The target is a WD40 repeat domain-containing protein from Archaea.

Target sequence: MRNNRTIVRSLVTGQGTFLAMSDGLIVWETSSARKTLHLRTMATALLGVKEDNYSISKLFVGDKQGQLHVVQFPDFVLSHTVTVSDNALRAMCMTDHGDLLVADAKGRVLSVDKQGKPSSLFDTNRSVSSIRVERKTIRIQSGWEQCVYNWKGDLANSEDASRSFGDSLIMRRMRERKALEERRRAAEAQLRLLPSA

Starting minibinder: SKIMLELFDVLLDFMEEKMKETKKYGLTPRETFDNYYDETKERIEEFIEENKDKLSDKEAKKFRKQGIKELEIYANAMS

Predicted complex (target, then binder):
């Protein structure tokens, strides 16, 4: 019998690391403790709701069957579960009003209100790996594309990040830093070959 | 500008440190950027405050927008 438990999602915070395992185990690891809970199915999305820079007030866990689980702190216990979609939940973010945006495996964007009531907003017809709210728009990552939608689901902008990789200022700086580090290491290695005086 | 390059160095150091931490949990650089998005924004604000005597309001606004956008490009490229 093989035990093939693998990490399928992770979330690193100042309060510790959360791990979602392939068998539904959710682990919260800190420097001093480890707490667990077990879902009936694999978790496919994690979101921590920040209380401040170092702590979260709750953890949202989306699963493969489209359920949203709410985990409360400090006890690390499941407080409730809501069915959001028939498809796996892939990405989540909070809005400014405290509603949750969820993207499912079919690329649908749904909203879950403070009472836990889901409603469908629109369908991107794309795979979604991350979702964010920026002012009055919803931004998703789909492969190398960033797509910006209004709240009605109209696509306003699409950017292919791969086209700008080589020309971006930060990528040029990164290459400069690496070249300098390579020269420094080579000089250091040559100095080690010199005899001691 | 020289100050913008300093911001890039700060953001690259920050993201490389976080990628090292998340690698043991199997996160990609893109996933690491997403996990630390709010922290990245706060680090940019800290940098702006540290350099407020050298930056106009217009430059600070540019640094906020460009810093996060450029780091996202880096994270995508490293994935």

Nothing here has been tested at the bench: the structures and all effects on binding are computed predictions.

## Design 1: L5Q

The model suggests that L5Q leaves affinity for the target far lower than before. L5, in the binder's first helix, only grazes the target's R173, and the glutamine variant cannot be placed reliably on the target. So light a contact does little to explain so large a loss.

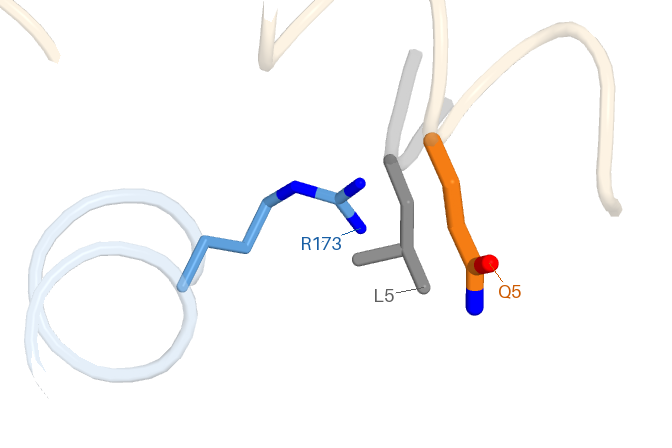
L5Q beside the target's R173, with the old side chain in gray, the new one in orange and target residues in blue. Throughout, dashed lines are the polar contacts of just the one model drawn; the text follows the consensus of the predictions, so the two can differ.

## Design 2: D9E

In the D9E variant, predicted recognition of the target is much poorer. The binder's D9, also in helix 1, forms salt bridges with the target's R173 and R177, plus a backbone hydrogen bond to R177. Glutamate keeps the charge but yields no dependable binding mode, suggesting that aspartate's shorter reach matters.

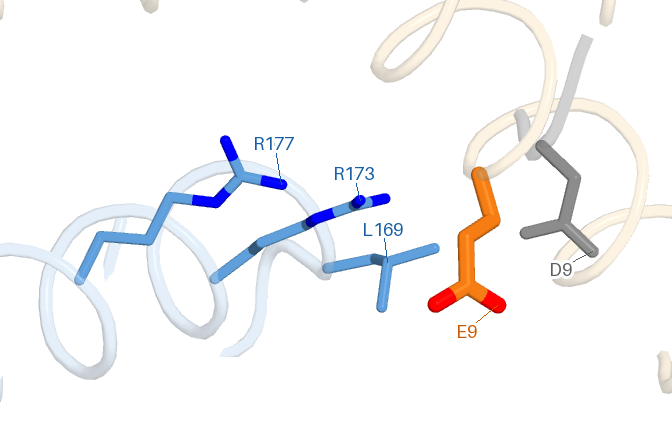
D9E with the target's L169, R173 and R177.

## Design 3: D13Y

The computed consequence of D13Y is greatly weakened binding. One turn along from D9, the binder's D13 also pairs with the target's R177. Tyrosine is bulky and neutral, and the model no longer settles on a complex, probably because that charge pairing is gone.

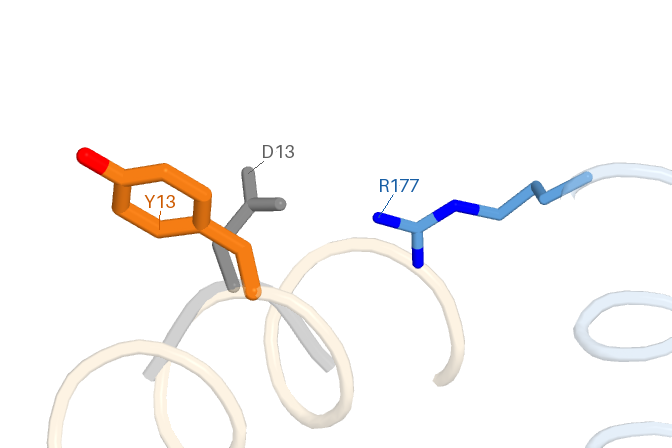
D13Y with the target's R177.

## Design 4: Y25L

With Y25L, the binder is expected to bind less tightly. Y25, at the end of helix 1, rests against the strand residues T17 and L19 of the target. The leucine variant's position is uncertain; a branched side chain may cover this surface less well than a broad ring.

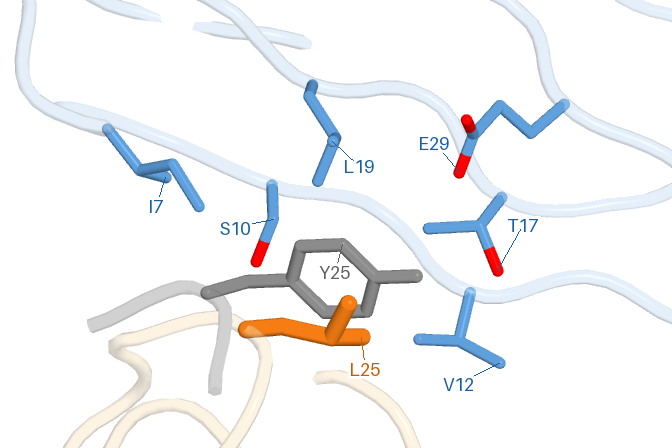
Y25L with the target's I7, S10, V12, T17, L19 and E29.

## Design 5: D34P

Next comes D34P, and predicted binding worsens sharply. D34, in binder helix 2, sits just within reach of the target's S130 and R132. With proline, no convincing complex emerges. The mutation removes a negative charge near an arginine, and proline's tendency to disrupt helices may add to the damage.

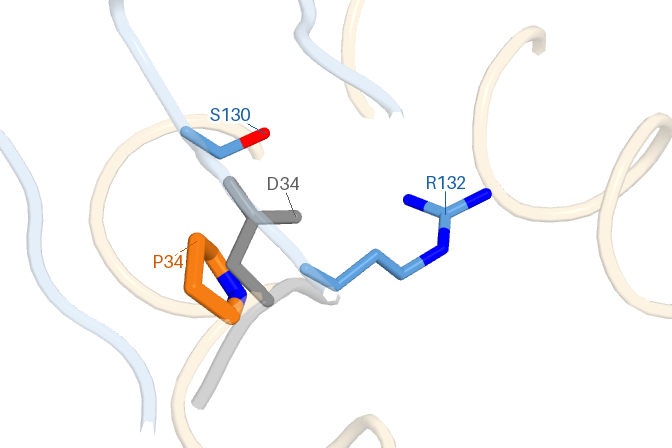
D34P with the target's S130 and R132.

## Design 6: E70F

Our calculations indicate that E70F strongly disfavors complex formation. From binder helix 3, E70 hydrogen-bonds to the backbone of the target's L169 and I170 and lies against I170. Phenylalanine might seem suited to these greasy neighbors, but it cannot replace those hydrogen bonds, a likely reason the variant has no well-defined placement.

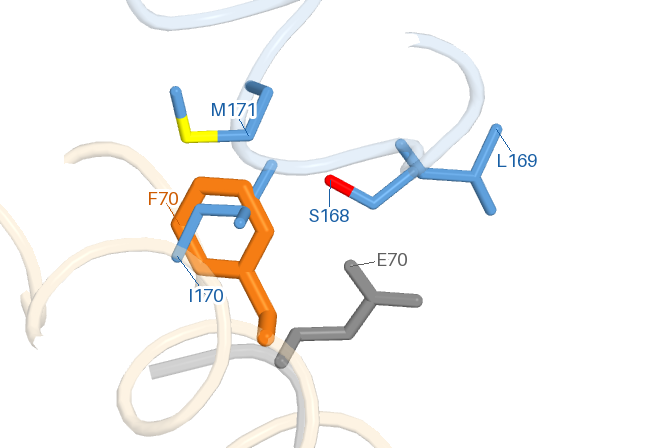
E70F, overlaid on the earlier design's pose, with the target's S168, L169, I170 and M171.

## Design 7: L5K

The model suggests that L5K lowers affinity, though less severely than glutamine did. The leucine's light touch on the target's R173 again gives way to an uncertain complex. Since both polar replacements fare badly, a hydrophobic residue here may help support the binder's own fold.

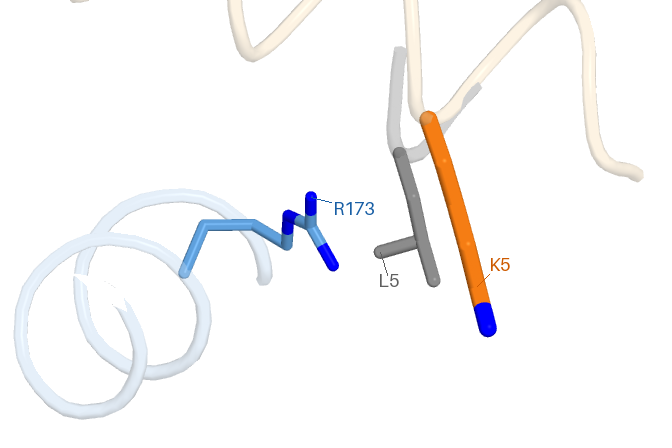
L5K with the target's R173.

## Design 8: Y36F

In the Y36F variant, predicted recognition is essentially intact. Both rings, projecting from binder helix 2, lean on the target's V12, so the hydroxyl appears dispensable. With no clear gain, the starting design remains the running best.

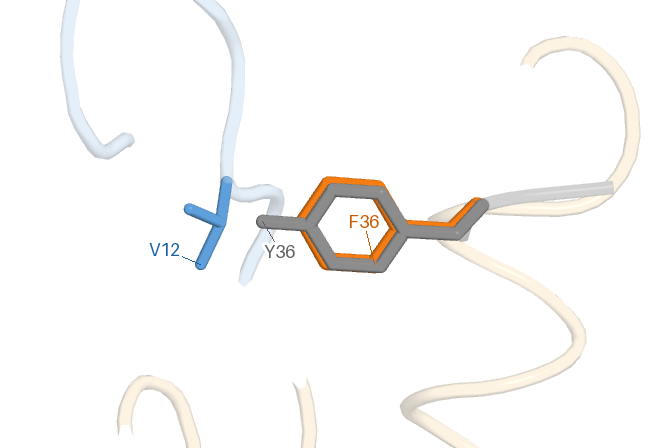
Y36F with the target's V12.

## Design 9: L27K

For L27K, the modelled consequence is weakened binding. L27 lies in the loop between the binder's first two helices and nestles against the target's S10. The lysine variant has no reliable docking position, perhaps because a flexible, charged side chain packs poorly here.

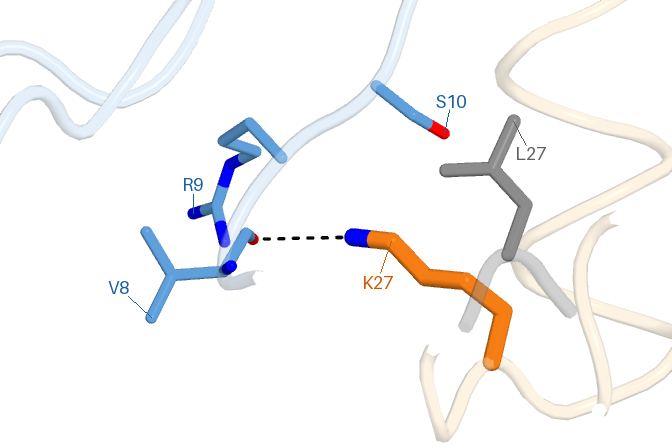
L27K with the target's V8, R9 and S10.

## Design 10: D34S

With D34S, the binder is expected to bind less tightly, though the drop is smaller than with proline. The complex is again poorly defined, so proline's rigidity is unlikely to be the whole story. Both mutations remove the carboxylate near the target's S130 and R132, which may matter more than its faint contacts imply.

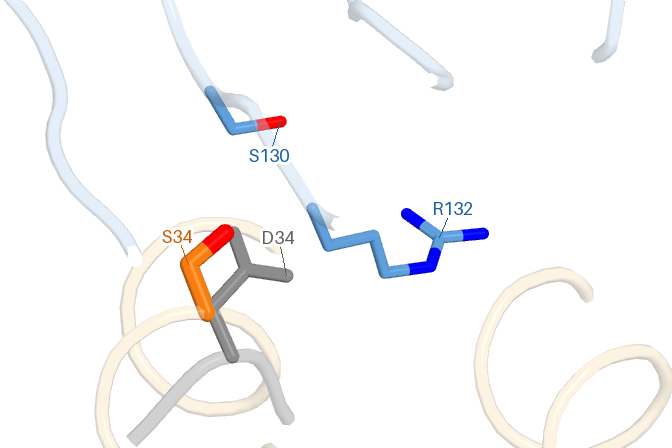
D34S with the target's S130 and R132.

## Design 11: R30W

Next comes R30W, and predicted binding improves. R30, in binder helix 2, hydrogen-bonds to the target's S130 and Q141, but brings its positive charge close to the target's R132. Tryptophan gives up those bonds while still lying against Q141, and relief of the repulsion plausibly outweighs the loss. The binder's D34 also gains a hydrogen bond to S130, and its E72 now packs against the target's Q146. This design becomes the running best.

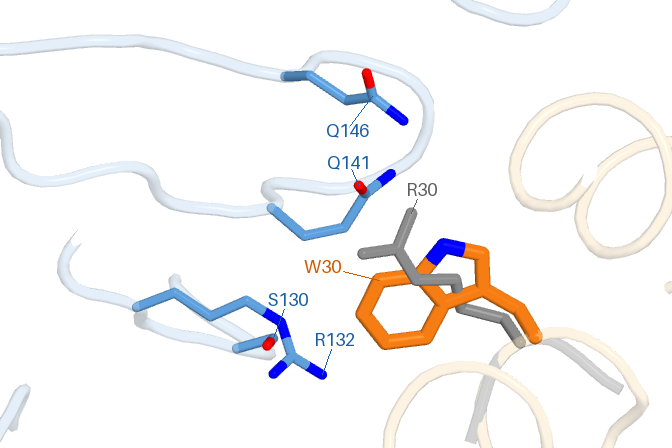
R30W with the target's S130, R132, Q141 and Q146.

## Design 12: N35Q

Our calculations indicate that N35Q, added to R30W, favors complex formation. In binder helix 2, N35 touches the target's L11 and hydrogen-bonds to the backbone of its V12. Glutamine keeps these interactions and also bonds to the backbone of the target's S10, presumably thanks to its extra methylene. Elsewhere, the binder's N76 gains a hydrogen bond to the target's Q141. The mutation is carried forward.

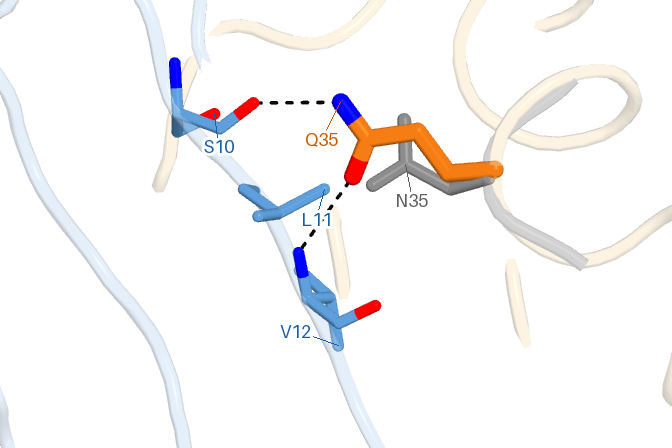
N35Q with the target's S10, L11 and V12.

## Design 13: E72W

The model suggests that E72W raises affinity far above that of the running best. E72, in binder helix 3, forms salt bridges with the target's R132 and R139, and both touches and hydrogen-bonds to its Q146. Tryptophan instead hydrogen-bonds to the target's Q141 and spreads across Q146, E159 and A161. Covering this surface seems worth more than the salt bridges.

The rest of the interface shifts too. The binder's T22, W30 and E39 pick up the target's V12, S130 and K50 respectively, while the binder's L71 leaves the target's I170. E72W joins the running best.

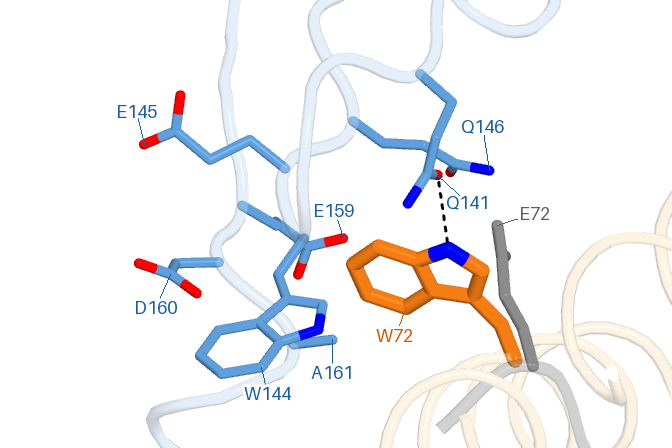
E72W with the target's Q141, W144, E145, Q146, E159, D160 and A161.

## Design 14: F8L

In the F8L variant, predicted recognition is about the same. F8, in binder helix 1, sits against the target's L169, I170 and R173; leucine keeps the hydrophobic partners but loses the arginine. The binder's L71 regains I170, while its I73 slips off the target's F165. These changes may roughly cancel, and the running best keeps F8.

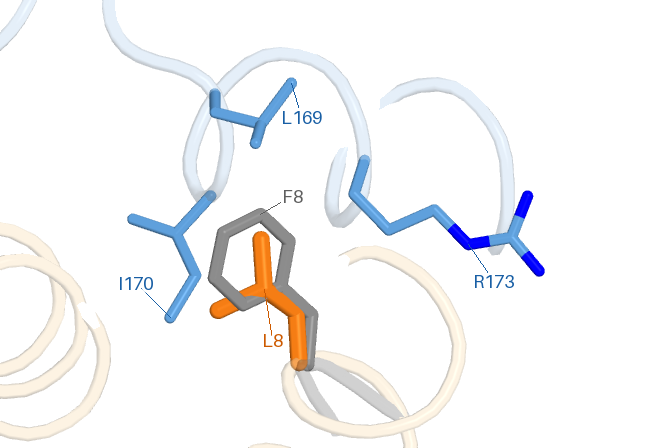
F8L with the target's L169, I170 and R173.

## Design 15: L12D

The predicted consequence of L12D is much weaker binding. The binder's L12, in helix 1, fits against the target's I170, M174 and R177. Aspartate keeps M174 and forms a salt bridge with R177, but loses I170. Although the binder's E70 gains contacts, its F8, D9 and T22 give some up. The new charge pair apparently cannot make up for putting a carboxylate on a hydrophobic patch, so leucine stays.

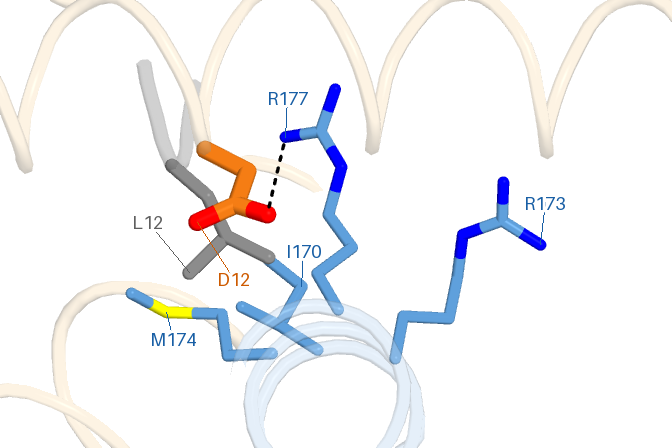
L12D with the target's I170, R173, M174 and R177.

## Design 16: Y74E

With Y74E, the binder is expected to bind far less tightly. Y74, in binder helix 3, covers the target's M171 and M174, whereas glutamate reaches only M171. The binder's E70 gains packing with the target's L169, but its E39 loses the salt bridge to K50. A charged side chain is probably a poor match for these methionines, and tyrosine stays.

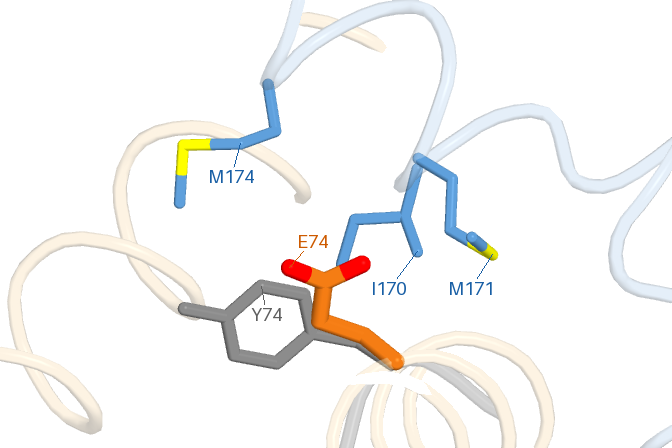
Y74E with the target's I170, M171 and M174.

## What this target wants

The best design overall is design 13, R30W/N35Q/E72W, which is predicted to bind far better than the starting minibinder, with a confidently modelled interface.

Final sequence: SKIMLELFDVLLDFMEEKMKETKKYGLTPWETFDQYYDETKERIEEFIEENKDKLSDKEAKKFRKQGIKELWIYANAMS

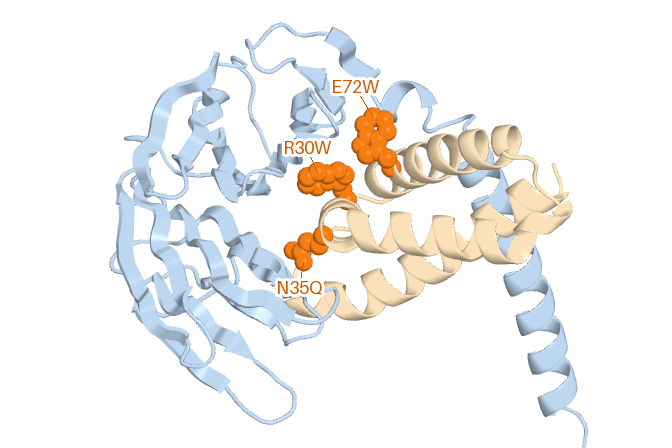
The final complex, with the target in pale blue, the binder in pale orange and the side chains that differ from the start as orange spheres.

Along the target's L169–R177 helix, the predictions favor hydrophobic side chains at binder positions 5, 8, 12 and 74, with either phenylalanine or leucine serving at 8. They favor acids where there is a specific partner: the binder's D9 and D13 facing the target's arginines, and its E70 facing the backbone.

On the target's strands around Q141, they favor tryptophans at binder positions 30 and 72, alongside the binder's D34, which ends up bonded to the target's S130 and R132. Around the target's S10–L19, they favor the binder's Y25 and L27, a glutamine at 35 to reach the backbone, and tyrosine or phenylalanine at 36.

The modelled results argue against charges on hydrophobic patches, a positive charge beside the target's R132, and replacing the binder's acids at 9, 13, 34 or 70, where even the modest step from aspartate to glutamate at 9 is costly.